Nanobody recognition of a putative uroporphyrin-III C-methyltransferase

The target is a putative uroporphyrin-III C-methyltransferase from Lactobacillales.

Target sequence: MTKIKLVRIYEHEQPAGYRILVDRLWPRGKSKKDANLDEWVKEIGPSTELRKWFNHDDTKYPEFRQKYIAELEHNPVTVSFVTRVKDELAKQDVLFLYGAKNKEHNQAVVLKEYVEQRL

Starting nanobody, numbered sequentially along the chain: QVQLQESGGGLVQAGGSLRLSCAASGSIVSKFPFGWYRQAPGKLRELVAAISPGDWENYADSVKGRFTISRDNAKNTVYLQMNSLKAEDTAVYYCNADGYENGLLGEYWGQGTQVTVSS

In silico complex, binder last:
Amino acid sequence: MTKIKLVRIYEHEQPAGYRILVDRLWPRGKSKKDANLDEWVKEIGPSTELRKWFNHDDTKYPEFRQKYIAELEHNPVTVSFVTRVKDELAKQDVLFLYGAKNKEHNQAVVLKEYVEQRL
Amino acid sequence: QVQLQESGGGLVQAGGSLRLSCAASGSIVSKFPFGWYRQAPGKLRELVAAISPGDWENYADSVKGRFTISRDNAKNTVYLQMNSLKAEDTAVYYCNADGYENGLLGEYWGQGTQVTVSS
């Protein structure tokens, strides 16, 4: 059974699957070859305003989650993104790649939960 | 501090071509992802094309095969070559850069340049 997996793009080992970068920003120090992406969907990431407000402050994570979900609900690319992930899961695992150091409190966690509820 | 200046917009007949330029006032073209966005009256601003520091290129489905984003790091300038223009491409086109500079998250927008495609 195929899954959505969260993978920090800087991890030494990268599992097999369809590789989608879900950060608005490009991972520092990565060439196109090193990133080895299938897609970069920067517009699915949280807005610059929300990222500035969050500023990696874990105490804000519960409110960040609510605000980012609200952005996803009104983001014009959300429906096509969910559809593309659903279509690709029929073939292989889908990897949501992210750069944040905190593996538990980042936007990719929220995005995975959001998409899984709509499969 | 960072300023983006678009140029190259204008009136063009359908089927024609234009090349937009975005000159940056800092040495950020090699370091930041850049994007071209467009906004027609009464519509949401949409991503048209983006280029990463790692040379990944994104395109909206509506412009694939017709538009090409590129950059010249020496001139600190990003370009959008627009071929086979259609009336639906009529919009104000904005240059955007979104990234970290000295540990601070920044988002920069140009003033926009009007592209009008007549039938």
């Amino acid at each position: 059974m195929t899954k959505i997996k969260l993978v920090r793009i800087y991890e030494h080992e990268q599992p097999a699957g369809y590789r989608i970068l879900v950060d608005r920003l490009w991972p520092r120090g990565k060439s196109k070859k090193d990133a080895n992406l299938d897609e970069w969907v920067k517009e699915i990431g949280p807005s610059t305003e929300l990222r500035k407000w969050f500023n990696h402050d874990d105490t804000k994570y519960p409110e960040f989650r609510q605000k980012y979900i609200a952005e996803l609900e009104h983001n014009p690319v959300t429906v096509s993104f969910v559809t593309r992930v659903k279509d690709e899961l029929a073939k292989q695992d889908v990897l949501f790649l992210y750069g944040a150091k905190n593996k538990e409190h980042n936007q990719a966690v929220v995005l995975k939960e959001y998409v899984e509820q709509r499969l | 501090q960072v300023q983006l200046q678009e140029s190259g917009g204008g009136l063009v007949q359908a089927g024609g071509s234009l090349r937009l330029s975005c000159a940056a006032s800092g040495s950020i073209v090699s370091k930041f992802p850049f994007g071209w966005y467009r906004q027609a009256p009464g519509k949401l601003r949409e991503l048209v094309a983006a280029i990463s520091p790692g040379d990944w290129e994104n395109y909206a489905d509506s412009v694939k095969g017709r538009f090409t984003i590129s950059r010249d790091n020496a001139k600190n300038t990003v370009y959008l070559q627009m071929n086979s223009l259609k009336a639906e491409d009529t919009a104000v086109y904005y240059c955007n850069a979104d990234g970290y500079e000295n540990g601070l998250l920044g988002e920069y927008w140009g003033q926009g340049t009007q592209v009008t495609v007549s039938s």

All structures here are computed rather than measured, so every effect on binding should be read as a prediction.

Trial 1. Following the edit of binder Trp56 to Gln, the target is predicted to be bound far worse than by the starting design. In CDR2, the tryptophan lies against target Trp26, Lys32 and the stretch from Leu37 to Trp40. With glutamine, the binder has no reliable placement, probably because a flexible amide cannot cover this patch as a broad ring does. The starting design remains the current lead.

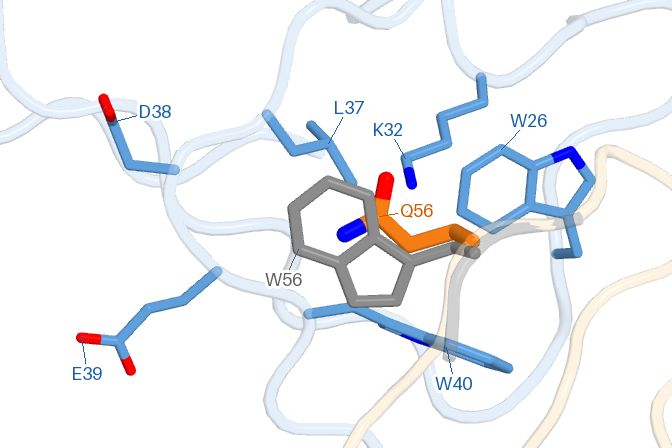
Binder Trp56 to Gln, with the old side chain in gray, the new one in orange, and target residues, including Trp26, Lys32 and Trp40, in blue. These views use one predicted model apiece and draw its polar contacts as dashes; the discussion ignores those that don't recur across predictions.

Trial 2. According to the prediction, Gly54 to Thr, Leu105 to Trp and Glu107 to Leu together make the binder far worse at holding the target. In the current lead, Gly54 of CDR2 makes a backbone-to-backbone hydrogen bond with target Lys32. In CDR3, Leu105 rests on the target helix bearing Thr48, Arg51 and Lys52, and Glu107 also meets Thr48. The variant's position is uncertain. Added bulk may crowd these sites, but no single edit can be blamed, and none is kept.

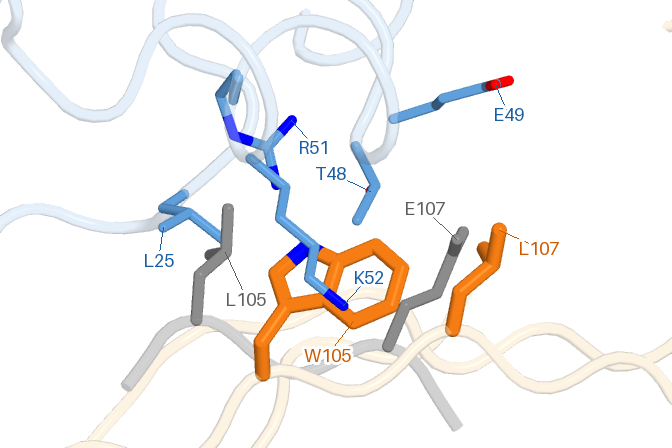
Binder Leu105 to Trp and Glu107 to Leu, near target Thr48, Arg51 and Lys52.

Trial 3. The edit Trp56 to Lys seems, in the model, to hurt binding severely and is dropped. The binder gives up the ring that meets target Trp26 and Trp40, and no dependable arrangement emerges. Target Asp38 and Glu39 might look like partners for a positive charge, but lysine apparently cannot make up for the lost aromatic surface.

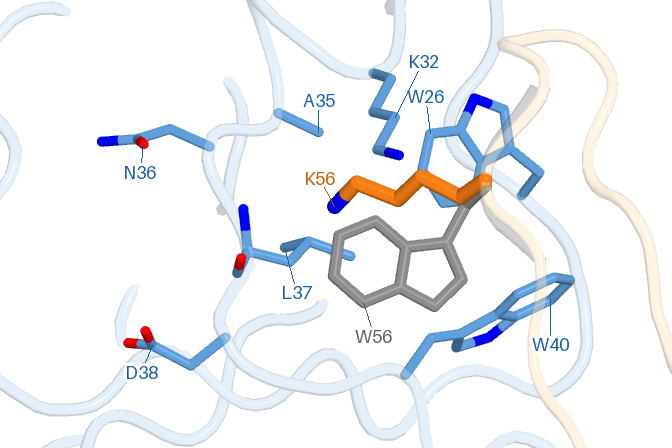
Binder Trp56 to Lys, laid onto the earlier design's pose, near target Trp26, Asp38 and Trp40.

Trial 4. Here Trp56 to Asn is examined. Predicted binding is greatly diminished, and the current lead stands. Asparagine is shorter than glutamine and presumably too small and polar to span the surface around target Trp26, Leu37 and Trp40. Once again, the complex is too uncertain for new contacts to be assigned.

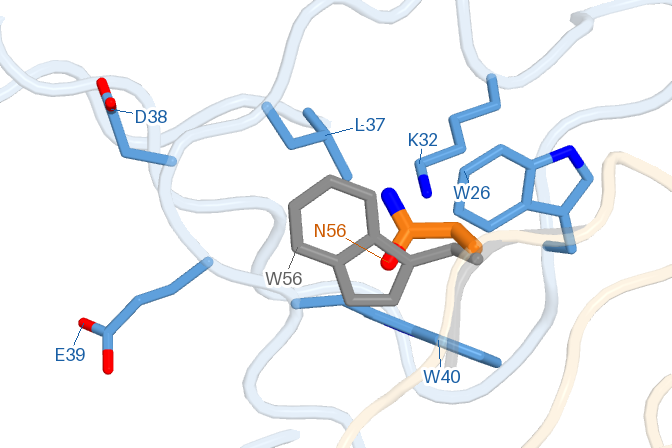
Binder Trp56 to Asn, beside target Trp26, Leu37 and Trp40.

Trial 5. Following Pro53 to Ile, the target is expected to be bound worse than by the current lead. This CDR2 proline sits against target Trp26, whereas the isoleucine variant finds no settled position. A larger, branched side chain may fit poorly here or alter the turn of the loop. The edit is not kept.

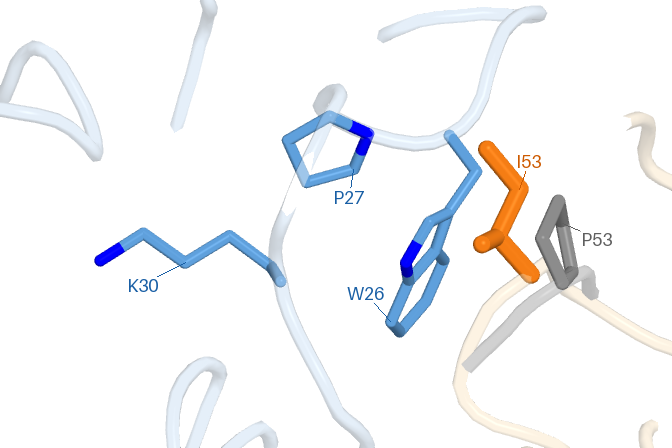
Binder Pro53 to Ile, laid onto the earlier design's pose, with target Trp26, Pro27 and Lys30.

Trial 6. According to the prediction, Asn58 to Arg, Asp98 to Tyr and Tyr100 to Ala leave the binder far worse at holding the target. Beforehand, Asn58 in CDR2 hydrogen-bonds to the backbone of target Trp40. In CDR3, Asp98 hydrogen-bonds to target Thr48 and forms a salt bridge with Arg51, while Tyr100 touches target Leu25. The variant cannot be placed reliably and is discarded. Losing the charge pair is a plausible cause, though the edits cannot be separated.

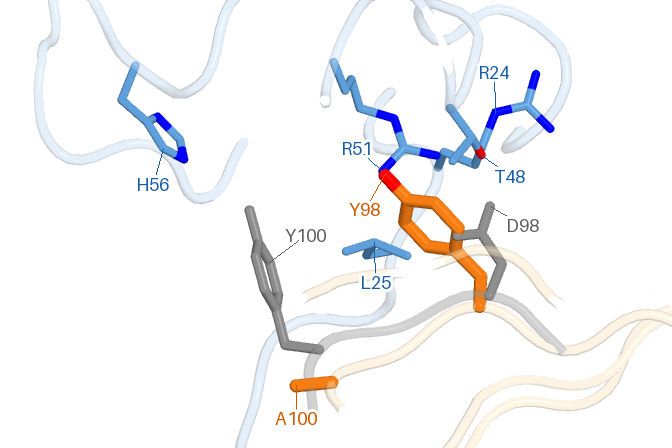
Binder Asp98 to Tyr and Tyr100 to Ala, laid onto the earlier design's pose, near target Leu25, Thr48 and Arg51.

Trial 7. The pair Ser52 to Thr and Leu105 to Val seems to hurt modelled binding badly. Ser52 in CDR2 lies against target Trp26 and Trp40, and binder Leu105 against target Thr48, Arg51 and Lys52. The variant yields no trustworthy contacts to compare. Both new side chains branch next to the backbone, which may make them harder to accommodate than their familiar chemistry suggests. Neither is carried forward.

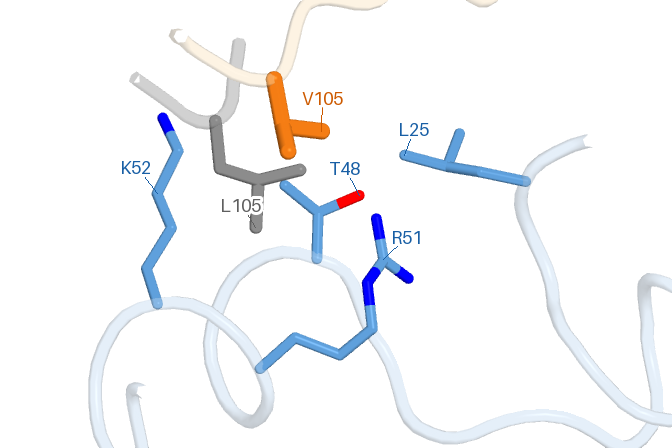
Binder Leu105 to Val, with target Leu25, Thr48, Arg51 and Lys52.

Trial 8. Here Pro33 to Asp, Asn58 to Ala and Asp98 to Glu are examined. Predicted binding is greatly enhanced, and this variant becomes the current lead. In CDR1, Pro33 simply touches target Trp40, whereas Asp33 meets target Leu25, hydrogen-bonds to the backbone of Trp26 and forms a salt bridge with Lys42. Binder Ala58 gives up the hydrogen bond to target Trp40 and only grazes that residue. Binder Glu98 loses contact with target Arg24 but keeps the bonds to Thr48 and Arg51. The new polar contacts of Asp33 offer an attractive explanation, although the gain belongs to the three edits together.

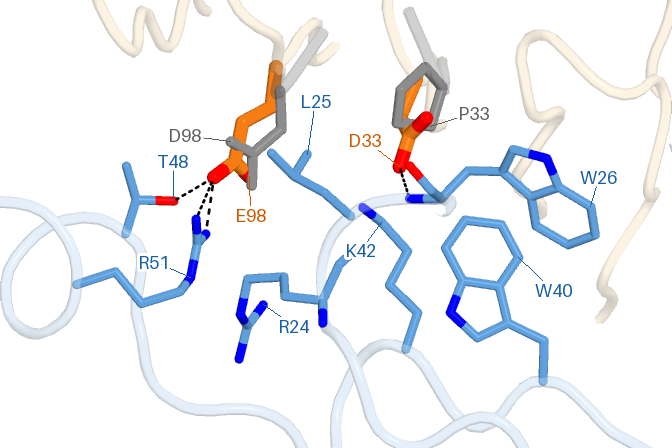
Binder Asp98 to Glu and Pro33 to Asp, with target Leu25, Trp26, Lys42, Thr48 and Arg51.

Trial 9. Following Trp56 to Leu, the target is predicted to be bound worse than by the current lead, so the edit is dropped. Leucine still reaches target Trp26, Lys32 and Trp40, but no longer Leu37, Asp38 or Glu39. Hydrophobic character alone appears insufficient, and the reach or flatness of a ring may matter too.

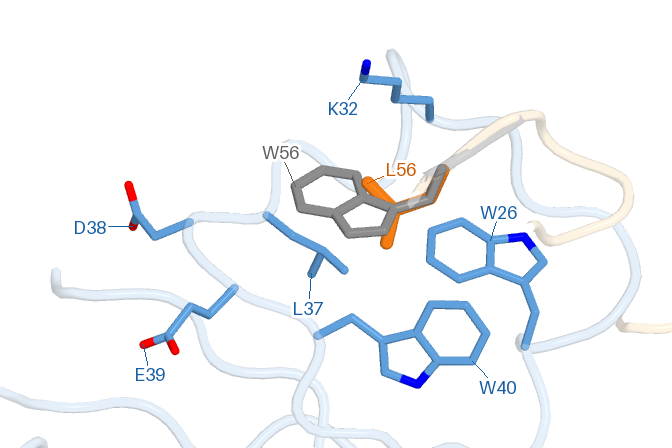
Binder Trp56 to Leu, among target Trp26, Lys32, Leu37 and Trp40.

Trial 10. According to the prediction, Tyr100 to Phe makes the binder neither appreciably better nor worse at holding the target. Tyrosine touches target Leu25 and Arg28, while phenylalanine keeps only Leu25. The hydroxyl group and the Arg28 contact therefore seem to contribute little. The current lead retains tyrosine.

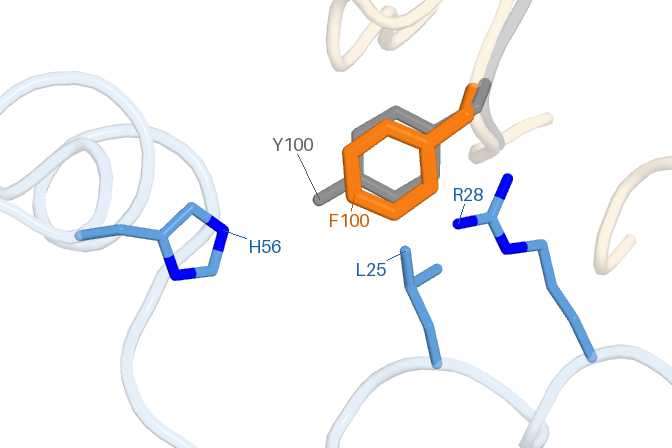
Binder Tyr100 to Phe, near target Leu25, Arg28 and His56.

Trial 11. The edit Leu105 to Gln seems to matter little for computed binding and is not adopted. Leucine's packing along target Thr48, Arg51 and Lys52 gives way to a hydrogen bond with Arg51. Nearby, binder Glu98 gains a salt bridge with target Lys42 and loses its packing against Thr48. The polar gains may roughly offset the lost packing.

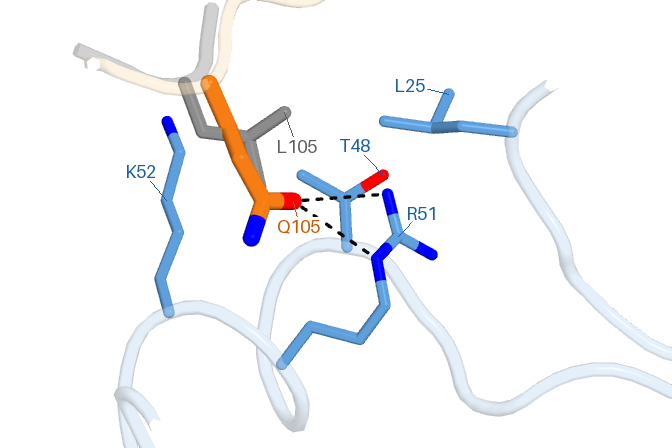
Binder Leu105 to Gln, beside target Thr48, Arg51 and Lys52.

Trial 12. Here Gly54 to Asp is examined. Predicted binding is essentially unaffected, and glycine stays. The backbone hydrogen bond to target Lys32 is replaced by contact with Ser31. Elsewhere, binder Asp33 loses its salt bridge with target Lys42, and binder Lys64 comes near the similarly charged target Arg84. These mostly unfavorable shifts do not explain the neutral result, but they suggest that neither lost bond is indispensable.

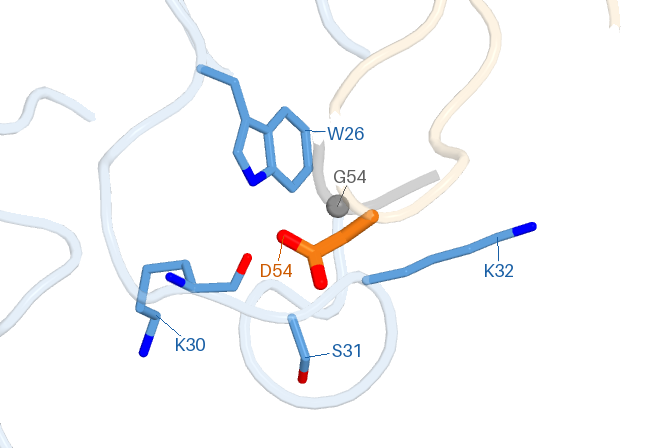
Binder Gly54 to Asp, with target Trp26, Lys30, Ser31 and Lys32.

Trial 13. Following Trp56 to Phe and Gly106 to Leu, the target is expected to be bound better than by the current lead, and both edits are carried forward. Phenylalanine preserves contact with target Trp26, Lys32, Leu37 and Trp40 while releasing Asp38 and Glu39, so a smaller ring appears sufficient. Position 106 in CDR3 makes no lasting contact with the target before or after, though leucine could restrict the loop's flexibility. Either edit, or both, may account for the gain.

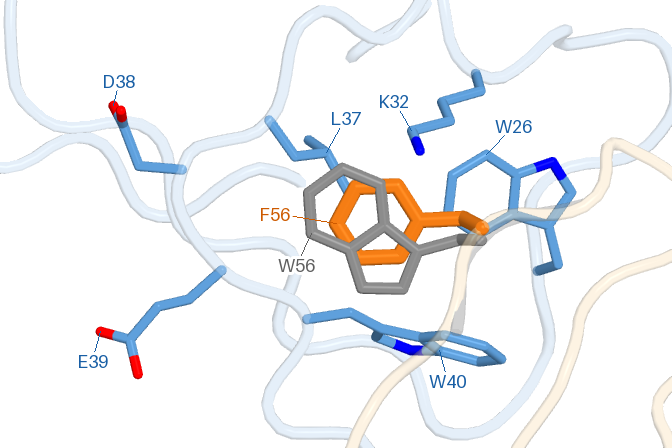
Binder Trp56 to Phe, among target Trp26, Lys32, Leu37 and Trp40.

Trial 14. According to the prediction, Glu101 to Asp leaves the binder about as good at holding the target. Neither side chain at this CDR3 position engages the target consistently, so shortening it while keeping its charge probably changes little at the interface. The current lead is unchanged.

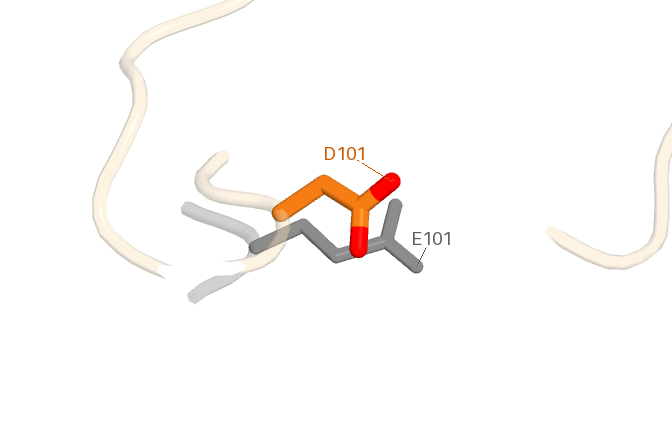
Binder Glu101 to Asp, with no target residue close enough to be drawn.

Trial 15. The edit Ser52 to Ala seems to make little difference to modelled binding. Alanine lies against target Trp26 and Trp40 just as serine does, which suggests that a compact shape matters more here than the hydroxyl group. Serine remains in the current lead.

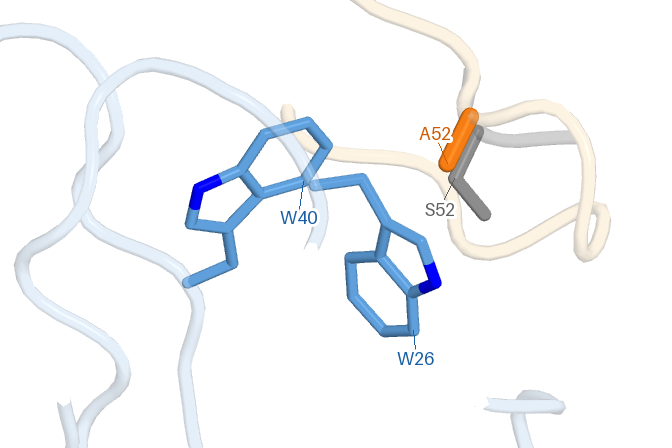
Binder Ser52 to Ala, beside target Trp26 and Trp40.

Trial 16. Here Asp33 to Leu, Glu98 to Gln and Leu105 to Gln are examined. Predicted binding is sharply diminished, and the set is rejected. The edits remove the acids that pair with target Lys42 and Arg51, along with the leucine beside Arg51 and Lys52, and the binder no longer has a well-defined position. Since Leu105 to Gln alone is tolerated in trial 11, albeit in an earlier design, suspicion falls on losing one or both carboxylates.

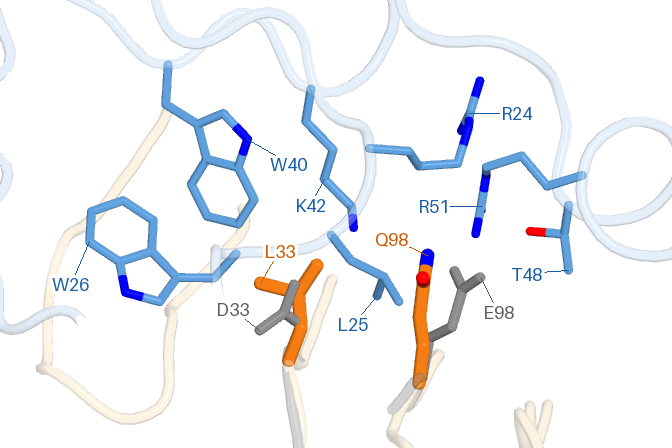
Binder Glu98 to Gln and Asp33 to Leu, laid onto the earlier design's pose, near target Trp26, Lys42, Thr48 and Arg51.

Trial 17. Following Asp33 to Glu and Ala58 to Asn, the target is predicted to be bound far worse than by the current lead. Binder Glu33 keeps the hydrogen bond to the backbone of target Trp26, but loses the packing against that residue and the salt bridge with Lys42. Binder Asn58 regains its bond to the backbone of target Trp40, while binder Glu107 loses a hydrogen bond to target Thr48. The salt bridge alone is an unlikely explanation, given trial 12. The longer acid may fit poorly, or asparagine may cost more to bury than its bond repays. Neither edit is kept.

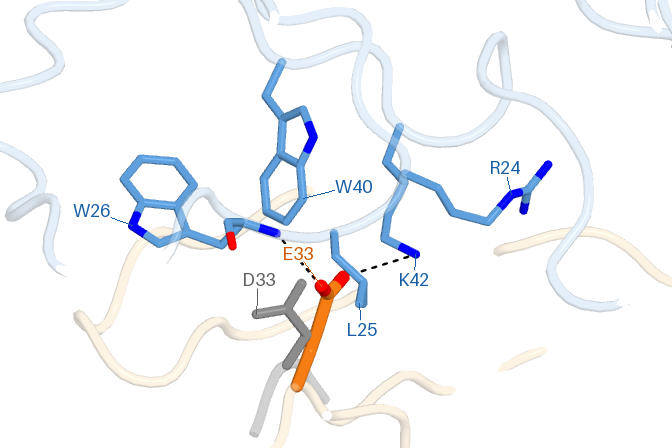
Binder Asp33 to Glu, with target Leu25, Trp26, Trp40 and Lys42.

Trial 18. According to the prediction, Pro53 to Ser makes the binder better at holding the target, and the variant becomes the current lead. Proline rests against target Trp26, which serine only brushes. Binder Phe56 exchanges contact with target Lys32 for Glu39, and binder Glu107 loses its hydrogen bond to target Thr48. These contacts do not readily explain the gain. Removing proline's constraint may let CDR2 settle more comfortably.

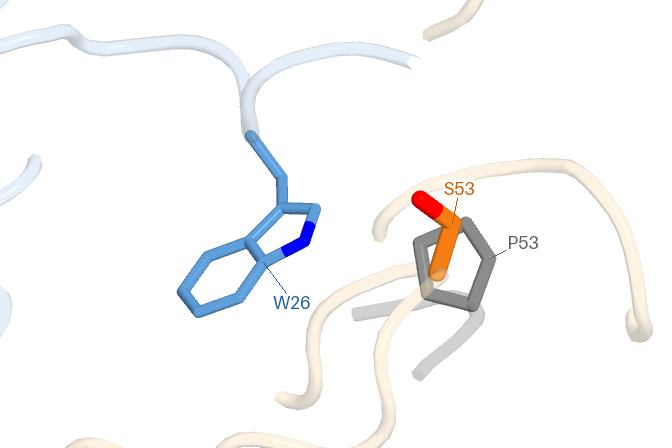
Binder Pro53 to Ser, beside target Trp26.

Trial 19. The edit Phe56 to Ile seems to hurt predicted binding greatly and is not retained. Isoleucine keeps contact with target Trp26 and Trp40 and picks up Lys32, but loses Leu37 and Glu39. Binder Asp33 also parts from target Trp40. Like leucine earlier, this aliphatic side chain misses target Leu37, which both aromatic residues reach, supporting the inference that the patch prefers a ring.

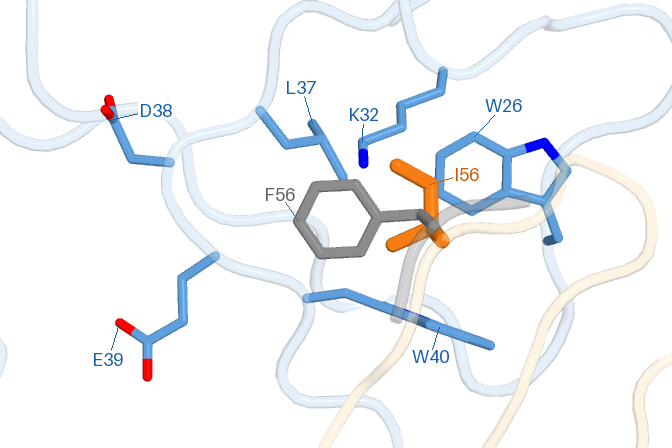
Binder Phe56 to Ile, among target Trp26, Leu37, Glu39 and Trp40.

The best design overall comes from trial 18 and is predicted to bind far better than the starting design, with a confidently modelled interface. It carries Pro33 to Asp, Pro53 to Ser, Trp56 to Phe, Asn58 to Ala, Asp98 to Glu and Gly106 to Leu.

Final sequence: QVQLQESGGGLVQAGGSLRLSCAASGSIVSKFDFGWYRQAPGKLRELVAAISSGDFEAYADSVKGRFTISRDNAKNTVYLQMNSLKAEDTAVYYCNAEGYENGLLLEYWGQGTQVTVSS

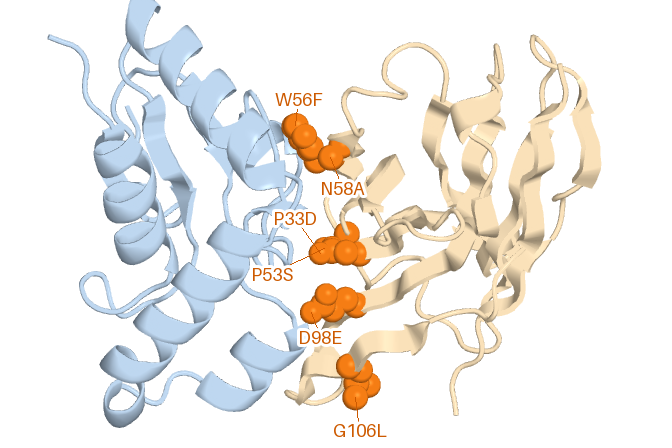
The whole final complex, with the target in pale blue, the binder in pale orange and the side chains that differ from the start as orange spheres.

Against this target, the predictions most clearly favor an aromatic ring at binder position 56, covering target Trp26, Leu37 and Trp40. Phenylalanine and tryptophan both serve. Around the ring they favor small residues: serine or alanine at 52, serine at 53 and, on the evidence of combined edits only, alanine at 58.

They also favor a pair of binder acids, although neither is tested alone. Asp33 hydrogen-bonds to the backbone of target Trp26, and its salt bridge with target Lys42 appears in some earlier models but not the final one. Glu98 engages target Thr48 and Arg51. The unedited framework adds contacts, with binder Tyr37 and Leu47 against target Glu43 and binder Asp61 paired with target Arg84. There is more latitude at binder positions 54 (glycine or aspartate), 100 (tyrosine or phenylalanine), 101 (either acid) and 105 (leucine or glutamine).

The predictions argue against non-aromatic side chains at binder position 56 and isoleucine at 53. They also disfavor, as parts of combined edits, removing the acids at 33 and 98, pairing Glu33 with Asn58, pairing Thr52 with Val105, and introducing Thr54, Trp105 and Leu107 together.